Antibody Fv variants against an archaeal Roadblock/LAMTOR2 protein

Target sequence: MLERLMGALCAVPGVEQSYIIDDLGTIISSVGDVGFIPSTSMLGLIVNQATESAKVTGIGIVEEIWLEGEKRTIIDRLRTDLLLILEGRGGQLGRWRYAIESCRESVESLC

Starting Fv: VH: EVHLVESGGALVKPGGSLKLSCAASGFTFRKYPMSWVRQTPDKRLEWVATILSGGSPTYYPDSVKGQFTISRDNAKNTLYLQMSSLKSEDTAMYYCSIYTKYGLDYWGQGTSVTVSS VL: DVLMTQTPLSLPVSLGDQASISCKSSQSLLRSNGSSSLEWYLQKPGQSPKLLVYKASNRLSGVPDRFSGSGSGTDFTLKISRVEAEDLGTYYCFQTSIYTDAFGGGTKLEIK

Here is the predicted structure of the unmutated complex.
């Protein structure tokens, strides 16, 4: 079931890969094109840097991180111990975010 | 304690329609995907529909696609299966079940559907 | 669609025997995290199916340790080290894929 939901996220225009990692760096689920999954340690560094910046600026808990360049990466705080990541190029950020929100509770309950 | 109670099973003629219900209690119904599974008289189990926690998307095997419609009412903690154009092959015990991270974790007792002339 | 093939269809045993049930899938059930998306269910006479084993080898809480699931990819086995009367019934393997779910045809474990 979980892989079915992750596959539906990859069907959104521009999404090439979807995956979930835990706070130990373990890949819980991964669906999409065979390519480089960013190092779980590099994702951890990005999240830690965003968390420190949020703490200093007082904006609260970091819920989402968007990296927009030649490719797009969304890092979504699915749960305190889980990150949901979408990676790809093109499409529209708003559609990616809507797709995540449409399946969030089901994805979380299956982890 | 998790409880699932199916109802609405009946004897129907070929070409008829029927709506099954599954009343859920003892867990947060809106958080979990739900499924219908049927058991034919030869004891084979067949998955027939799945619905996500928010009511969509829905999934069906090719054998029932376009014939069955799964739905849910999260305010009433109730799962439904609308069946149409029923055939003798649809004769089975129909179970509702909860998808958890383990699988089809909890099952009801089933409701019997018989399609016969 | 994924086809699930169980053997044997019927397995007559004496109490205390070891039992072994095979399940083969037409496609690999191996996922990127190294687990296989295969479950085992037991349906006792007059009851609904019950989940016993998930991810090929993990027993659900309350399942006796005489049950042992093994295998990966396409070939899976459920073993019962010493069959007890409460173990009698029909065993089903089950897979969930990106597209469809499917059960095996069942294996009836019965007394000789």
């Amino acid at each position: 079931m979980l892989e079915r939901l992750m596959g539906a996220l990859c069907a959104v225009p521009g999404v090439e890969q979807s995956y979930i990692i835990d706070d130990l760096g373990t890949i819980i689920s991964s669906v999409g094109d065979v390519g480089f999954i960013p190092s779980t340690s590099m994702l951890g560094l990005i999240v830690n840097q965003a968390t420190e910046s949020a703490k200093v600026t007082g904006i609260g808990i970091v819920e989402e991180i968007w990296l927009e360049g030649e490719k797009r990466t969304i890092i979504d705080r699915l749960r305190t111990d889980l990150l949901l990541i979408l990676e790809g190029r093109g499409g529209q950020l708003g559609r990616w975010r809507y797709a995540i929100e449409s399946c969030r509770e089901s994805v979380e309950s299956l982890c | 304690e998790v409880h699932l109670v199916e109802s609405g099973g009946a004897l129907v003629k070929p070409g008829g329609s029927l709506k099954l219900s599954c009343a859920a209690s003892g867990f947060t119904f809106r958080k979990y995907p739900m499924s219908w599974v049927r058991q034919t008289p030869d004891k084979r189990l067949e998955w027939v529909a799945t619905i996500l926690s928010g009511g969509s998307p829905t999934y069906y095997p090719d054998s029932v696609k376009g014939q069955f419609t799964i739905s849910r009412d999260n305010a009433k903690n109730t799962l439904y299966l609308q069946m149409s154009s029923l055939k003798s092959e649809d004769t089975a015990m129909y179970y509702c079940s909860i998808y958890t991270k383990y699988g089809l974790d909890y099952w009801g007792q089933g409701t019997s559907v018989t399609v016969s002339s | 669609d994924v086809l699930m093939t169980q053997t044997p269809l019927s397995l007559p045993v004496s109490l205390g025997d070891q039992a072994s049930i095979s399940c083969k899938s037409s496609q690999s059930l191996l996922r990127s995290n190294g687990s296989s998306s295969l479950e085992w269910y037991l349906q006792k006479p007059g009851q609904s199916p019950k989940l016993l084993v998930y991810k090929a080898s993990n027993r659900l809480s309350g399942v006796p340790d005489r049950f042992s699931g093994s295998g990966s990819g396409t070939d899976f086995t459920l073993k019962i080290s010493r069959v007890e009367a409460e173990d009698l019934g029909t065993y089903y393997c089950f897979q969930t894929s990106i597209y469809t779910d499917a059960f095996g045809g069942g294996t009836k474990l019965e007394i000789k």

The target is an archaeal Roadblock/LAMTOR2 domain-containing protein, possibly just one domain of it. The site takes in helical residues near both ends of its chain (E3, R4, L5, A8, S102, C103, E105, S106, E108, S109, L110), strand residues I28, S30 and V31, and loop residues M1, I27 and C111. Antibody residues are marked VH or VL and numbered sequentially along each chain. Every structure here is a prediction, and every statement about binding is inferred from those structures rather than measured. Each candidate is compared with the parent, the best design so far, which at first is the starting Fv.

Candidate 1. VH L52->E / VH T100->S alters CDR-H2 and CDR-H3. The starting Fv has no reliable placement on the target, so neither old residue has known contacts. Predicted binding is reduced. The candidate cannot be placed with confidence either, leaving no contacts to explain the drop.

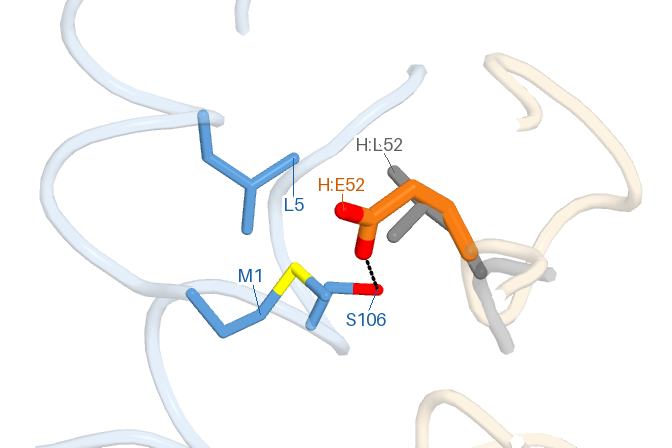
VH L52->E near target M1, L5 and S106, with the old side chain gray, the new one orange and target residues blue. Throughout, dashed lines are the polar contacts of just the one model drawn; a bond that most other predictions lack is treated as absent in the text.

Candidate 2. VL I98->Y puts an aromatic ring in CDR-L3, where the isoleucine has no assignable partner. This is a poorer predicted binder. Its pose remains uncertain, so the cause is unknown, and the starting Fv stays the parent.

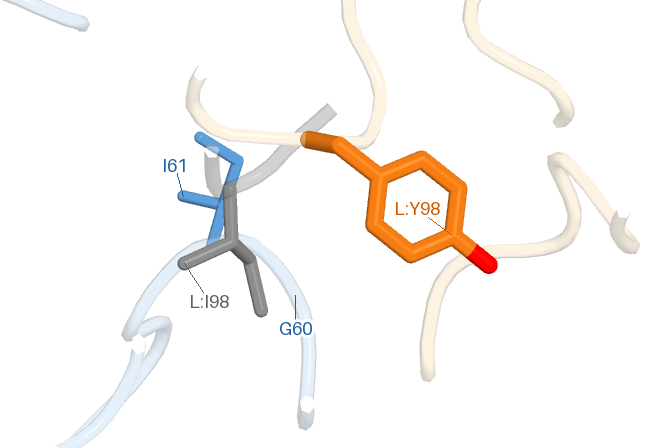
VL I98->Y with target G60 and I61, the old binder laid onto the new pose.

Candidate 3. VH K31->R / VL I98->L makes conservative replacements in CDR-H1 and CDR-L3 of the still unplaced Fv. Predicted binding is improved, and this becomes the parent. A confident pose appears: VH R31 lies against target E105, forms a salt bridge with it, and hydrogen-bonds through its backbone to target S106. VL L98 rests on target E3 and V31, and its backbone bonds to target R4. Arginine's broad guanidinium suits a carboxylate, and leucine may fit better than beta-branched isoleucine, but their contributions cannot be separated.

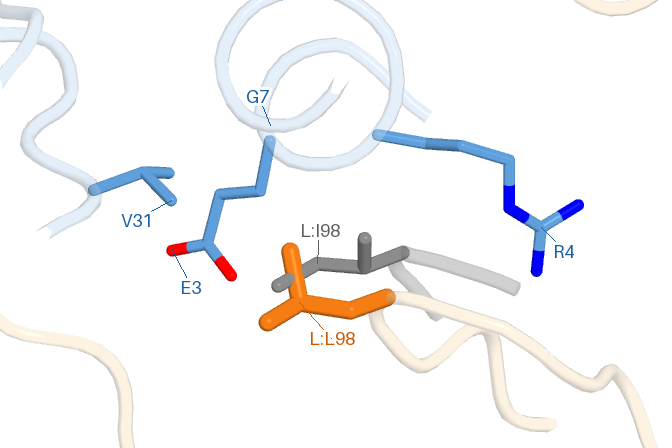
VL I98->L with target E3, R4, G7 and V31.

Candidate 4. VL T100->F replaces a CDR-L3 threonine whose backbone hydrogen-bonds to target R4. The replacement is predicted to be harmless, though no gain, and is not kept. The phenylalanine only grazes R4, while VL S32 picks up contact with target S30. Either the lost bond is dispensable or the new contact offsets it.

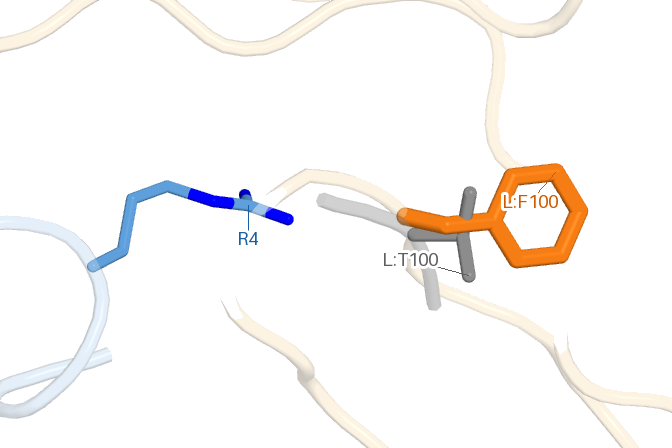
VL T100->F beside target R4.

Candidate 5. VL S36->N / VL Y99->T changes a CDR-L1 serine with no consistent target contact and a CDR-L3 tyrosine that just brushes target R4. The candidate is a better predicted binder, and both replacements carry forward. VL N36 still has no regular partner, VL T99 still only brushes R4, and VH R31 loses its salt bridge to target E105. These contacts do not explain the gain; an effect on loop shape is one possibility.

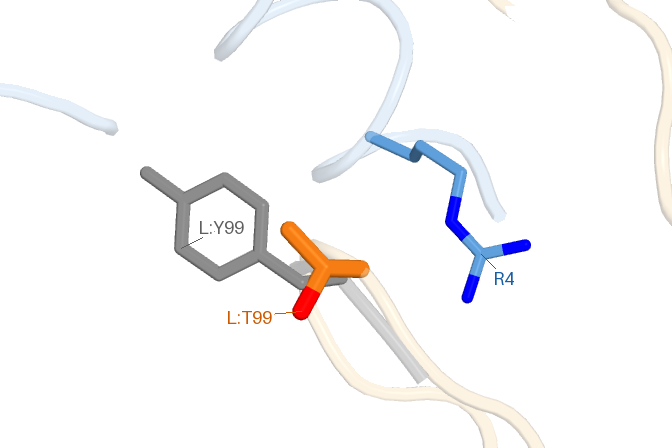
VL Y99->T beside target R4.

Candidate 6. VH L52->M / VH K101->W changes a leucine nestled against target R4 and L5 and a CDR-H3 lysine lying on target L110. Predicted binding is much weaker, and the parent stands. The model no longer finds a reliable pose. Methionine may fill the leucine's space poorly, or tryptophan may be too bulky where a slender lysine chain fits.

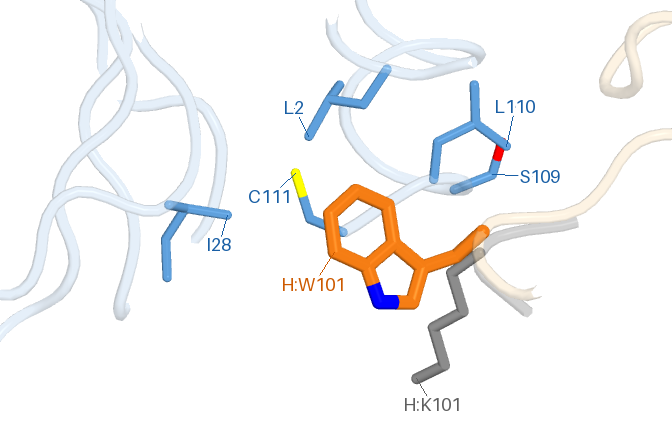
VH K101->W with target L2, I28, S109, L110 and C111, the variant laid onto the parent's pose.

Candidate 7. VL L60->F / VL T100->S pairs a CDR-L2 position that has no lasting target contact with the threonine whose backbone binds target R4. Predicted binding is essentially unchanged, so neither is adopted. VL F60 finds no partner, and VL S100 keeps the backbone bond, which evidently does not need threonine's methyl group. The salt bridge from VH R31 to target E105 returns without evident benefit.

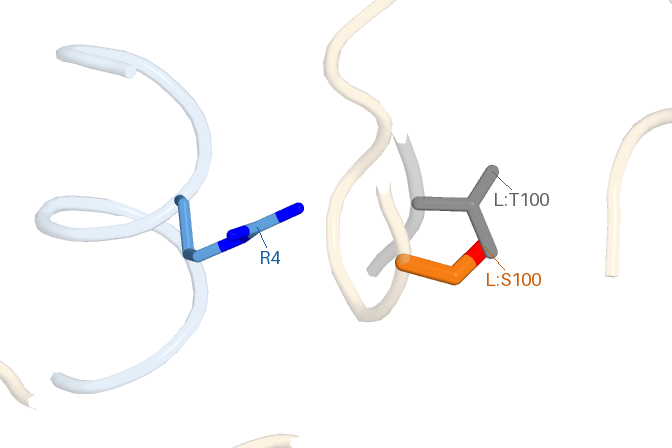
VL T100->S beside target R4.

Candidate 8. VH R30->S / VL N33->S shortens two side chains. The arginine forms a salt bridge with target E105, and the asparagine sits against target I28 and hydrogen-bonds to its backbone. By the model, this candidate is less likely to bind, and it is dropped. VH S30 has no steady contact, and VL S33 touches target I27 instead. Serine lacks the charge for the first interaction and probably the reach for the second; either loss could account for the result.

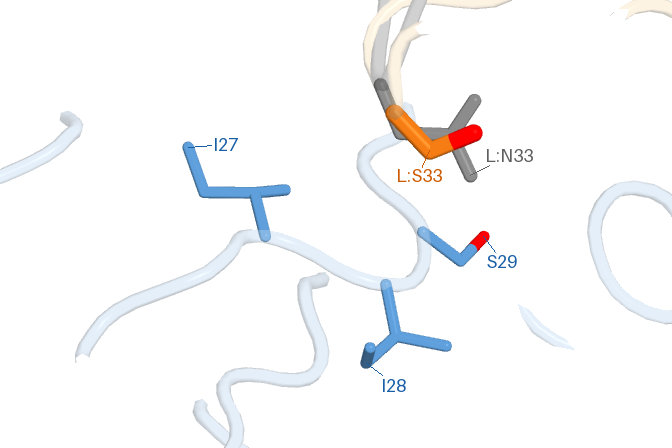
VL N33->S with target I27, I28 and S29.

Candidate 9. VH S53->N / VH G54->A changes neighbors in CDR-H2. The serine hydrogen-bonds to target S106, and the glycine has no regular contact. Predicted binding is stronger, making this the new parent. VH N53 lies against S106 and reaches the backbone of target S102 with a hydrogen bond, while VH A54 lightly touches S102. The salt bridge from VH R31 to target E105 is also back. The longer amide may anchor the loop to the helix, though the alanine could contribute by stiffening the turn.

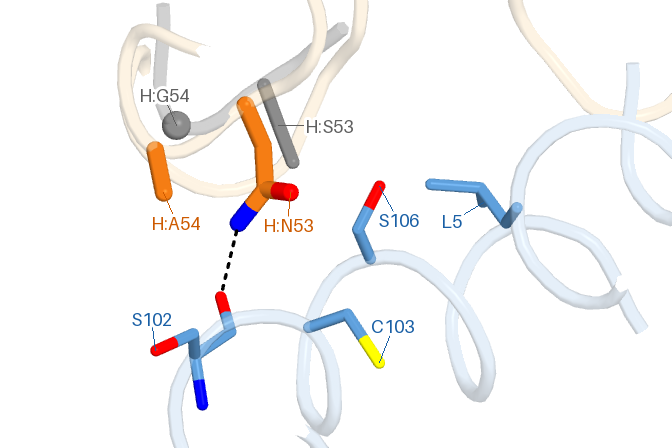
VH S53->N / VH G54->A with target L5, S102, C103 and S106.

Candidate 10. VL T100->L / VL D101->H replaces two partners of target R4, which the threonine binds through its backbone and the aspartate through a salt bridge. The pair is predicted to be very harmful and is discarded. No confident pose survives. Since VL position 100 tolerates both phenylalanine and serine in earlier parents, the likelier cause is the loss of the negative charge facing R4, although that replacement is not tested alone.

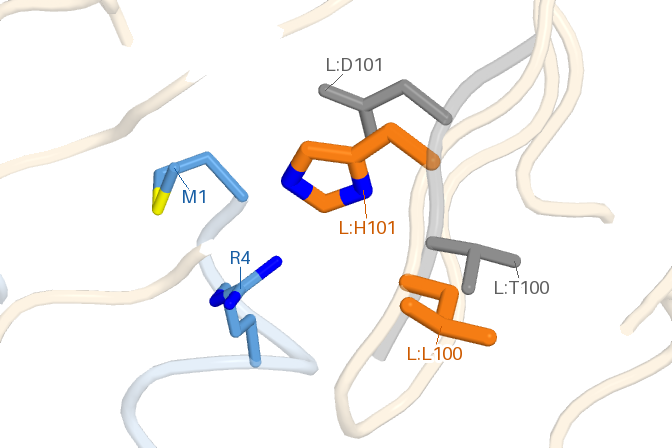
VL D101->H / VL T100->L with target M1 and R4.

Candidate 11. VH R31->S / VL L98->Y changes the arginine that engages target E105 and S106 and the leucine that rests on target E3 and bonds to target R4. The result is a far poorer predicted binder, and the parent stays. VH S31 keeps the packing and backbone bond but has no salt bridge. VL Y98 holds R4 but leaves E3. VH N53 gains a bond to S106, yet VL T96 loses target M1, and VL S97 and VL T100 lose their bonds to R4. The ring may distort CDR-L3, which would fit tyrosine's poor showing in candidate 2.

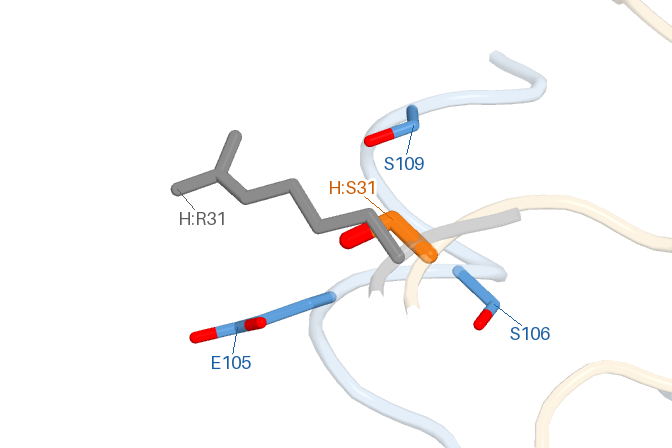
VH R31->S with target E105, S106 and S109.

Candidate 12. VL S97->G removes the side chain of a CDR-L3 residue whose backbone bonds to target R4. Predicted binding is reduced, so the serine is retained. The glycine only skims target E3, and VL T99 now bonds to R4. VL T96 loses target M1, VL L98 loses E3, and VL S32 loses its bond to the backbone of target S30. Glycine's flexibility probably lets the loop rearrange, showing how a backbone contact can depend on residue identity.

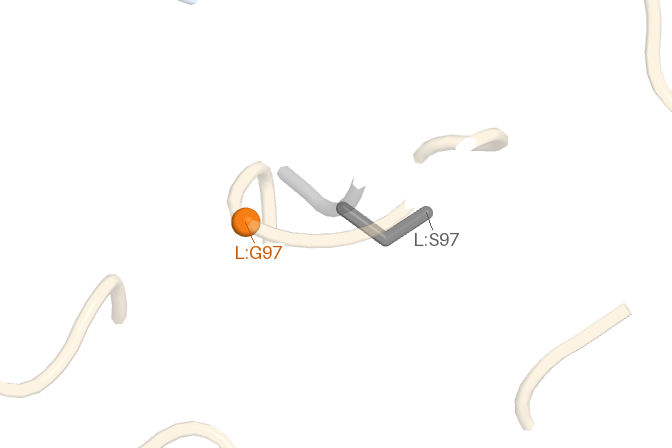
VL S97->G, the old binder laid onto the new pose, with no target residue near enough to draw.

Candidate 13. VH R31->L / VH N53->V puts hydrophobic side chains in place of those that bind target E105 and the backbone of target S102. Predicted binding is much weaker, and neither is kept. VH L31 still lies on E105 and bonds through its backbone to target S106, and VH V53 rests on S106, but both side-chain polar links are gone. VL S32 and VL T96 also lose target S30 and M1, respectively. Packing alone seems insufficient on this polar stretch of helix.

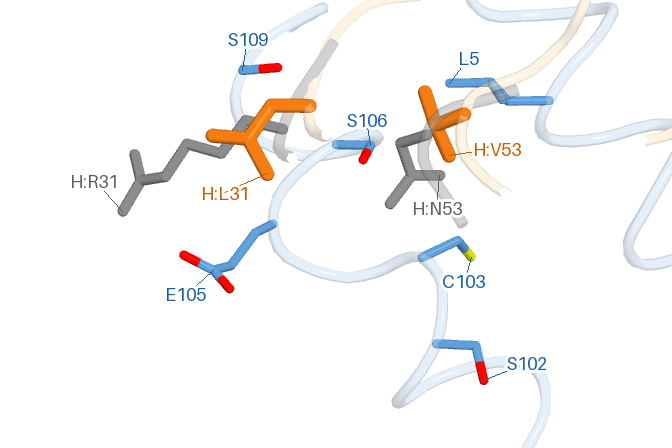
VH R31->L / VH N53->V with target L5, S102, C103, E105, S106 and S109.

Candidate 14. VH L52->M / VL S97->G combines two earlier replacements, at the leucine against target R4 and L5 and the serine bonded to R4. The model makes this candidate far less likely to bind, and it is set aside. It has no dependable pose. The glycine alone keeps a pose and costs less in candidate 12, so the methionine appears to add the further damage, perhaps because it lacks leucine's compact, branched shape.

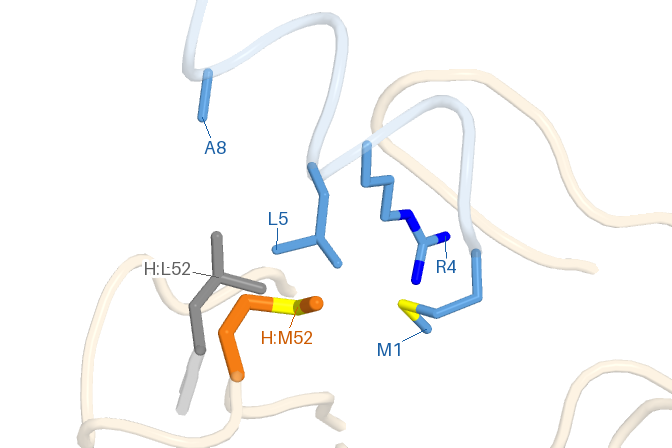
VH L52->M with target M1, R4, L5 and A8.

Candidate 15. VH Y59->E / VH T100->I changes a CDR-H2 tyrosine lying against target R4 and a CDR-H3 threonine at the fringe of target L110. Predicted binding is sharply reduced, leaving the parent in place. The pose shifts, with VH E59 barely reaching R4 and VH I100 grazing target S109. VH R30 loses its salt bridge and VH R31 its packing at target E105, and VH Y32 trades S109 for a hydrogen bond to E105. New contacts from VH K101 to S109 and VL R31 to target L2 do not compensate. R4 may need an aromatic surface here more than another acid, though the isoleucine could also drive the shift.

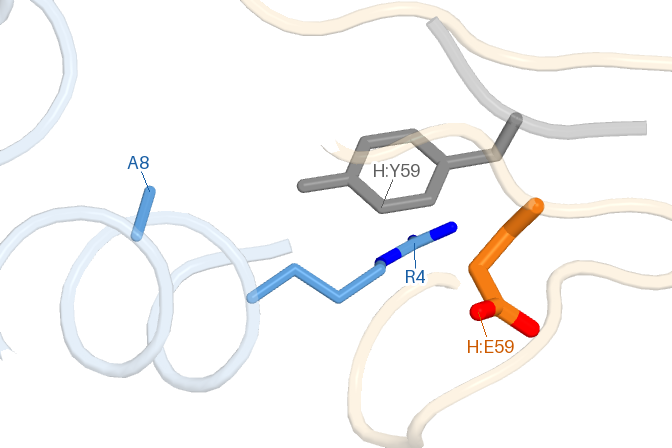
VH Y59->E with target R4 and A8.

Candidate 16. VH L52->S / VL S32->Y shrinks the leucine against target R4 and L5 and enlarges a CDR-L1 serine bonded to the backbone of target S30. This is a much poorer predicted binder and is not carried forward. The Fv can no longer be placed reliably. Lost hydrophobic packing in VH and crowding at the target's strand in VL are both plausible causes.

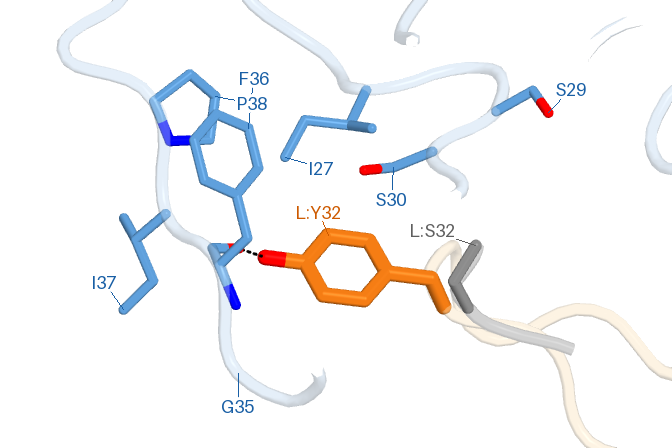
VL S32->Y with target I27, S29, S30, G35, F36, I37 and P38.

Candidate 17. VH R31->K / VH P33->A restores the original lysine at the position facing target E105 and S106 and removes a proline lying on target M1 and L110. Together they are predicted to be very harmful, and the parent is unchanged. VH K31 only brushes target S109, and VH A33 has no stable contact. VH Y32 loses S109, VH N53 switches its bond from target S102 to S106, and VL T96 loses M1. Positive charge alone may not substitute for arginine, or the loop may depend on proline's rigidity and packing.

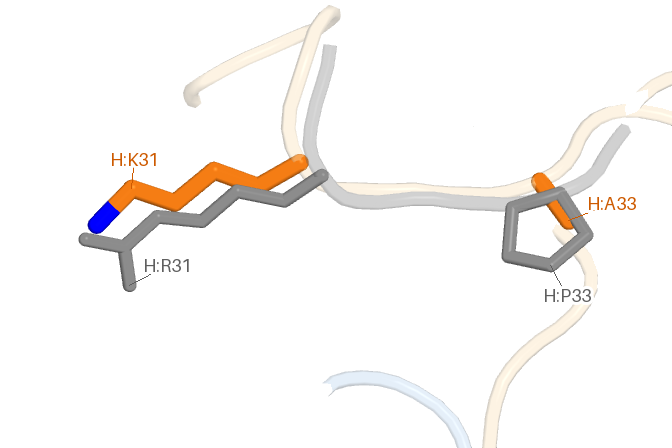
VH R31->K / VH P33->A, the old binder laid onto the new pose, with no target residue near enough to draw.

Candidate 18. VH G55->D adds an acidic side chain at a CDR-H2 position with no consistent target contact. Predicted binding is improved, and the replacement is kept. The aspartate has no steady partner on the target either, but VH R31 gains a hydrogen bond to the backbone of target E105. The benefit appears indirect, possibly through the arrangement of the neighboring loops.

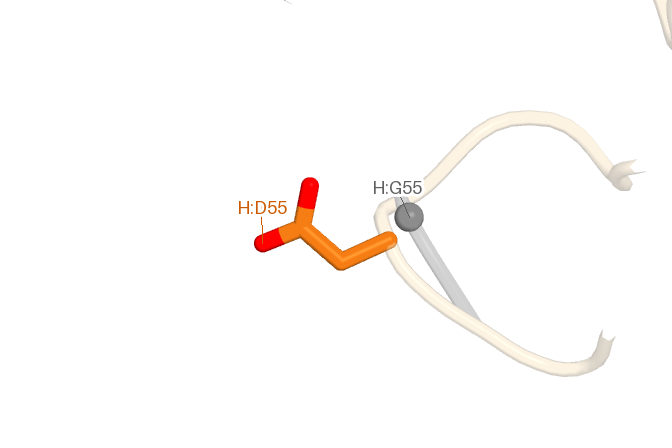
VH G55->D, with no target residue near enough to draw.

Candidate 18 is the best design overall, a far better predicted binder than the starting Fv, with a confidently modelled interface. It carries VH K31->R / VH S53->N / VH G54->A / VH G55->D and VL S36->N / VL I98->L / VL Y99->T.

Final Fv: VH: EVHLVESGGALVKPGGSLKLSCAASGFTFRRYPMSWVRQTPDKRLEWVATILNADSPTYYPDSVKGQFTISRDNAKNTLYLQMSSLKSEDTAMYYCSIYTKYGLDYWGQGTSVTVSS VL: DVLMTQTPLSLPVSLGDQASISCKSSQSLLRSNGSNSLEWYLQKPGQSPKLLVYKASNRLSGVPDRFSGSGSGTDFTLKISRVEAEDLGTYYCFQTSLTTDAFGGGTKLEIK

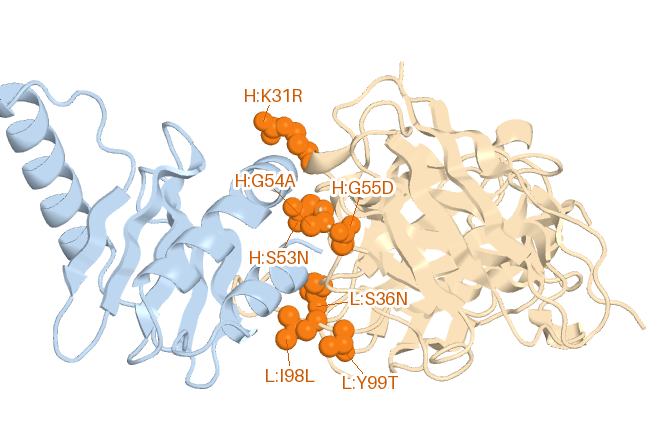
The final complex, with the target pale blue, the Fv pale orange and the side chains that differ from the start as orange spheres.

The predictions favor a binder that surrounds target R4 with several kinds of contact: an acid at VL 101, backbone hydrogen bonds from VL S97, L98 and T100, and packing from VH L52 and Y59. Leucine is favored at VH 52, where it also covers target L5, and at VL 98, where it meets target E3 and V31. On the target's C-terminal helix, the model prefers arginines at VH 30 and 31 facing E105 and an asparagine at VH 53 reaching S102. Target M1 and L110 are covered by the rings and aliphatic portions of VH Y32, P33, Y99 and K101 and VL T96. Small polar residues, VL S32 and N33, bond to the target's strand backbone at S30 and I28.

The predictions argue against glycine at VL 97, tyrosine at VL 98, and methionine, serine or glutamate at VH 52. They also disfavor giving up the charged partners of target R4 and E105, although much of this evidence comes from paired replacements. VL 60 and VL 100 appear tolerant, and positions with little or no direct contact, such as VH 55, can still improve predicted binding.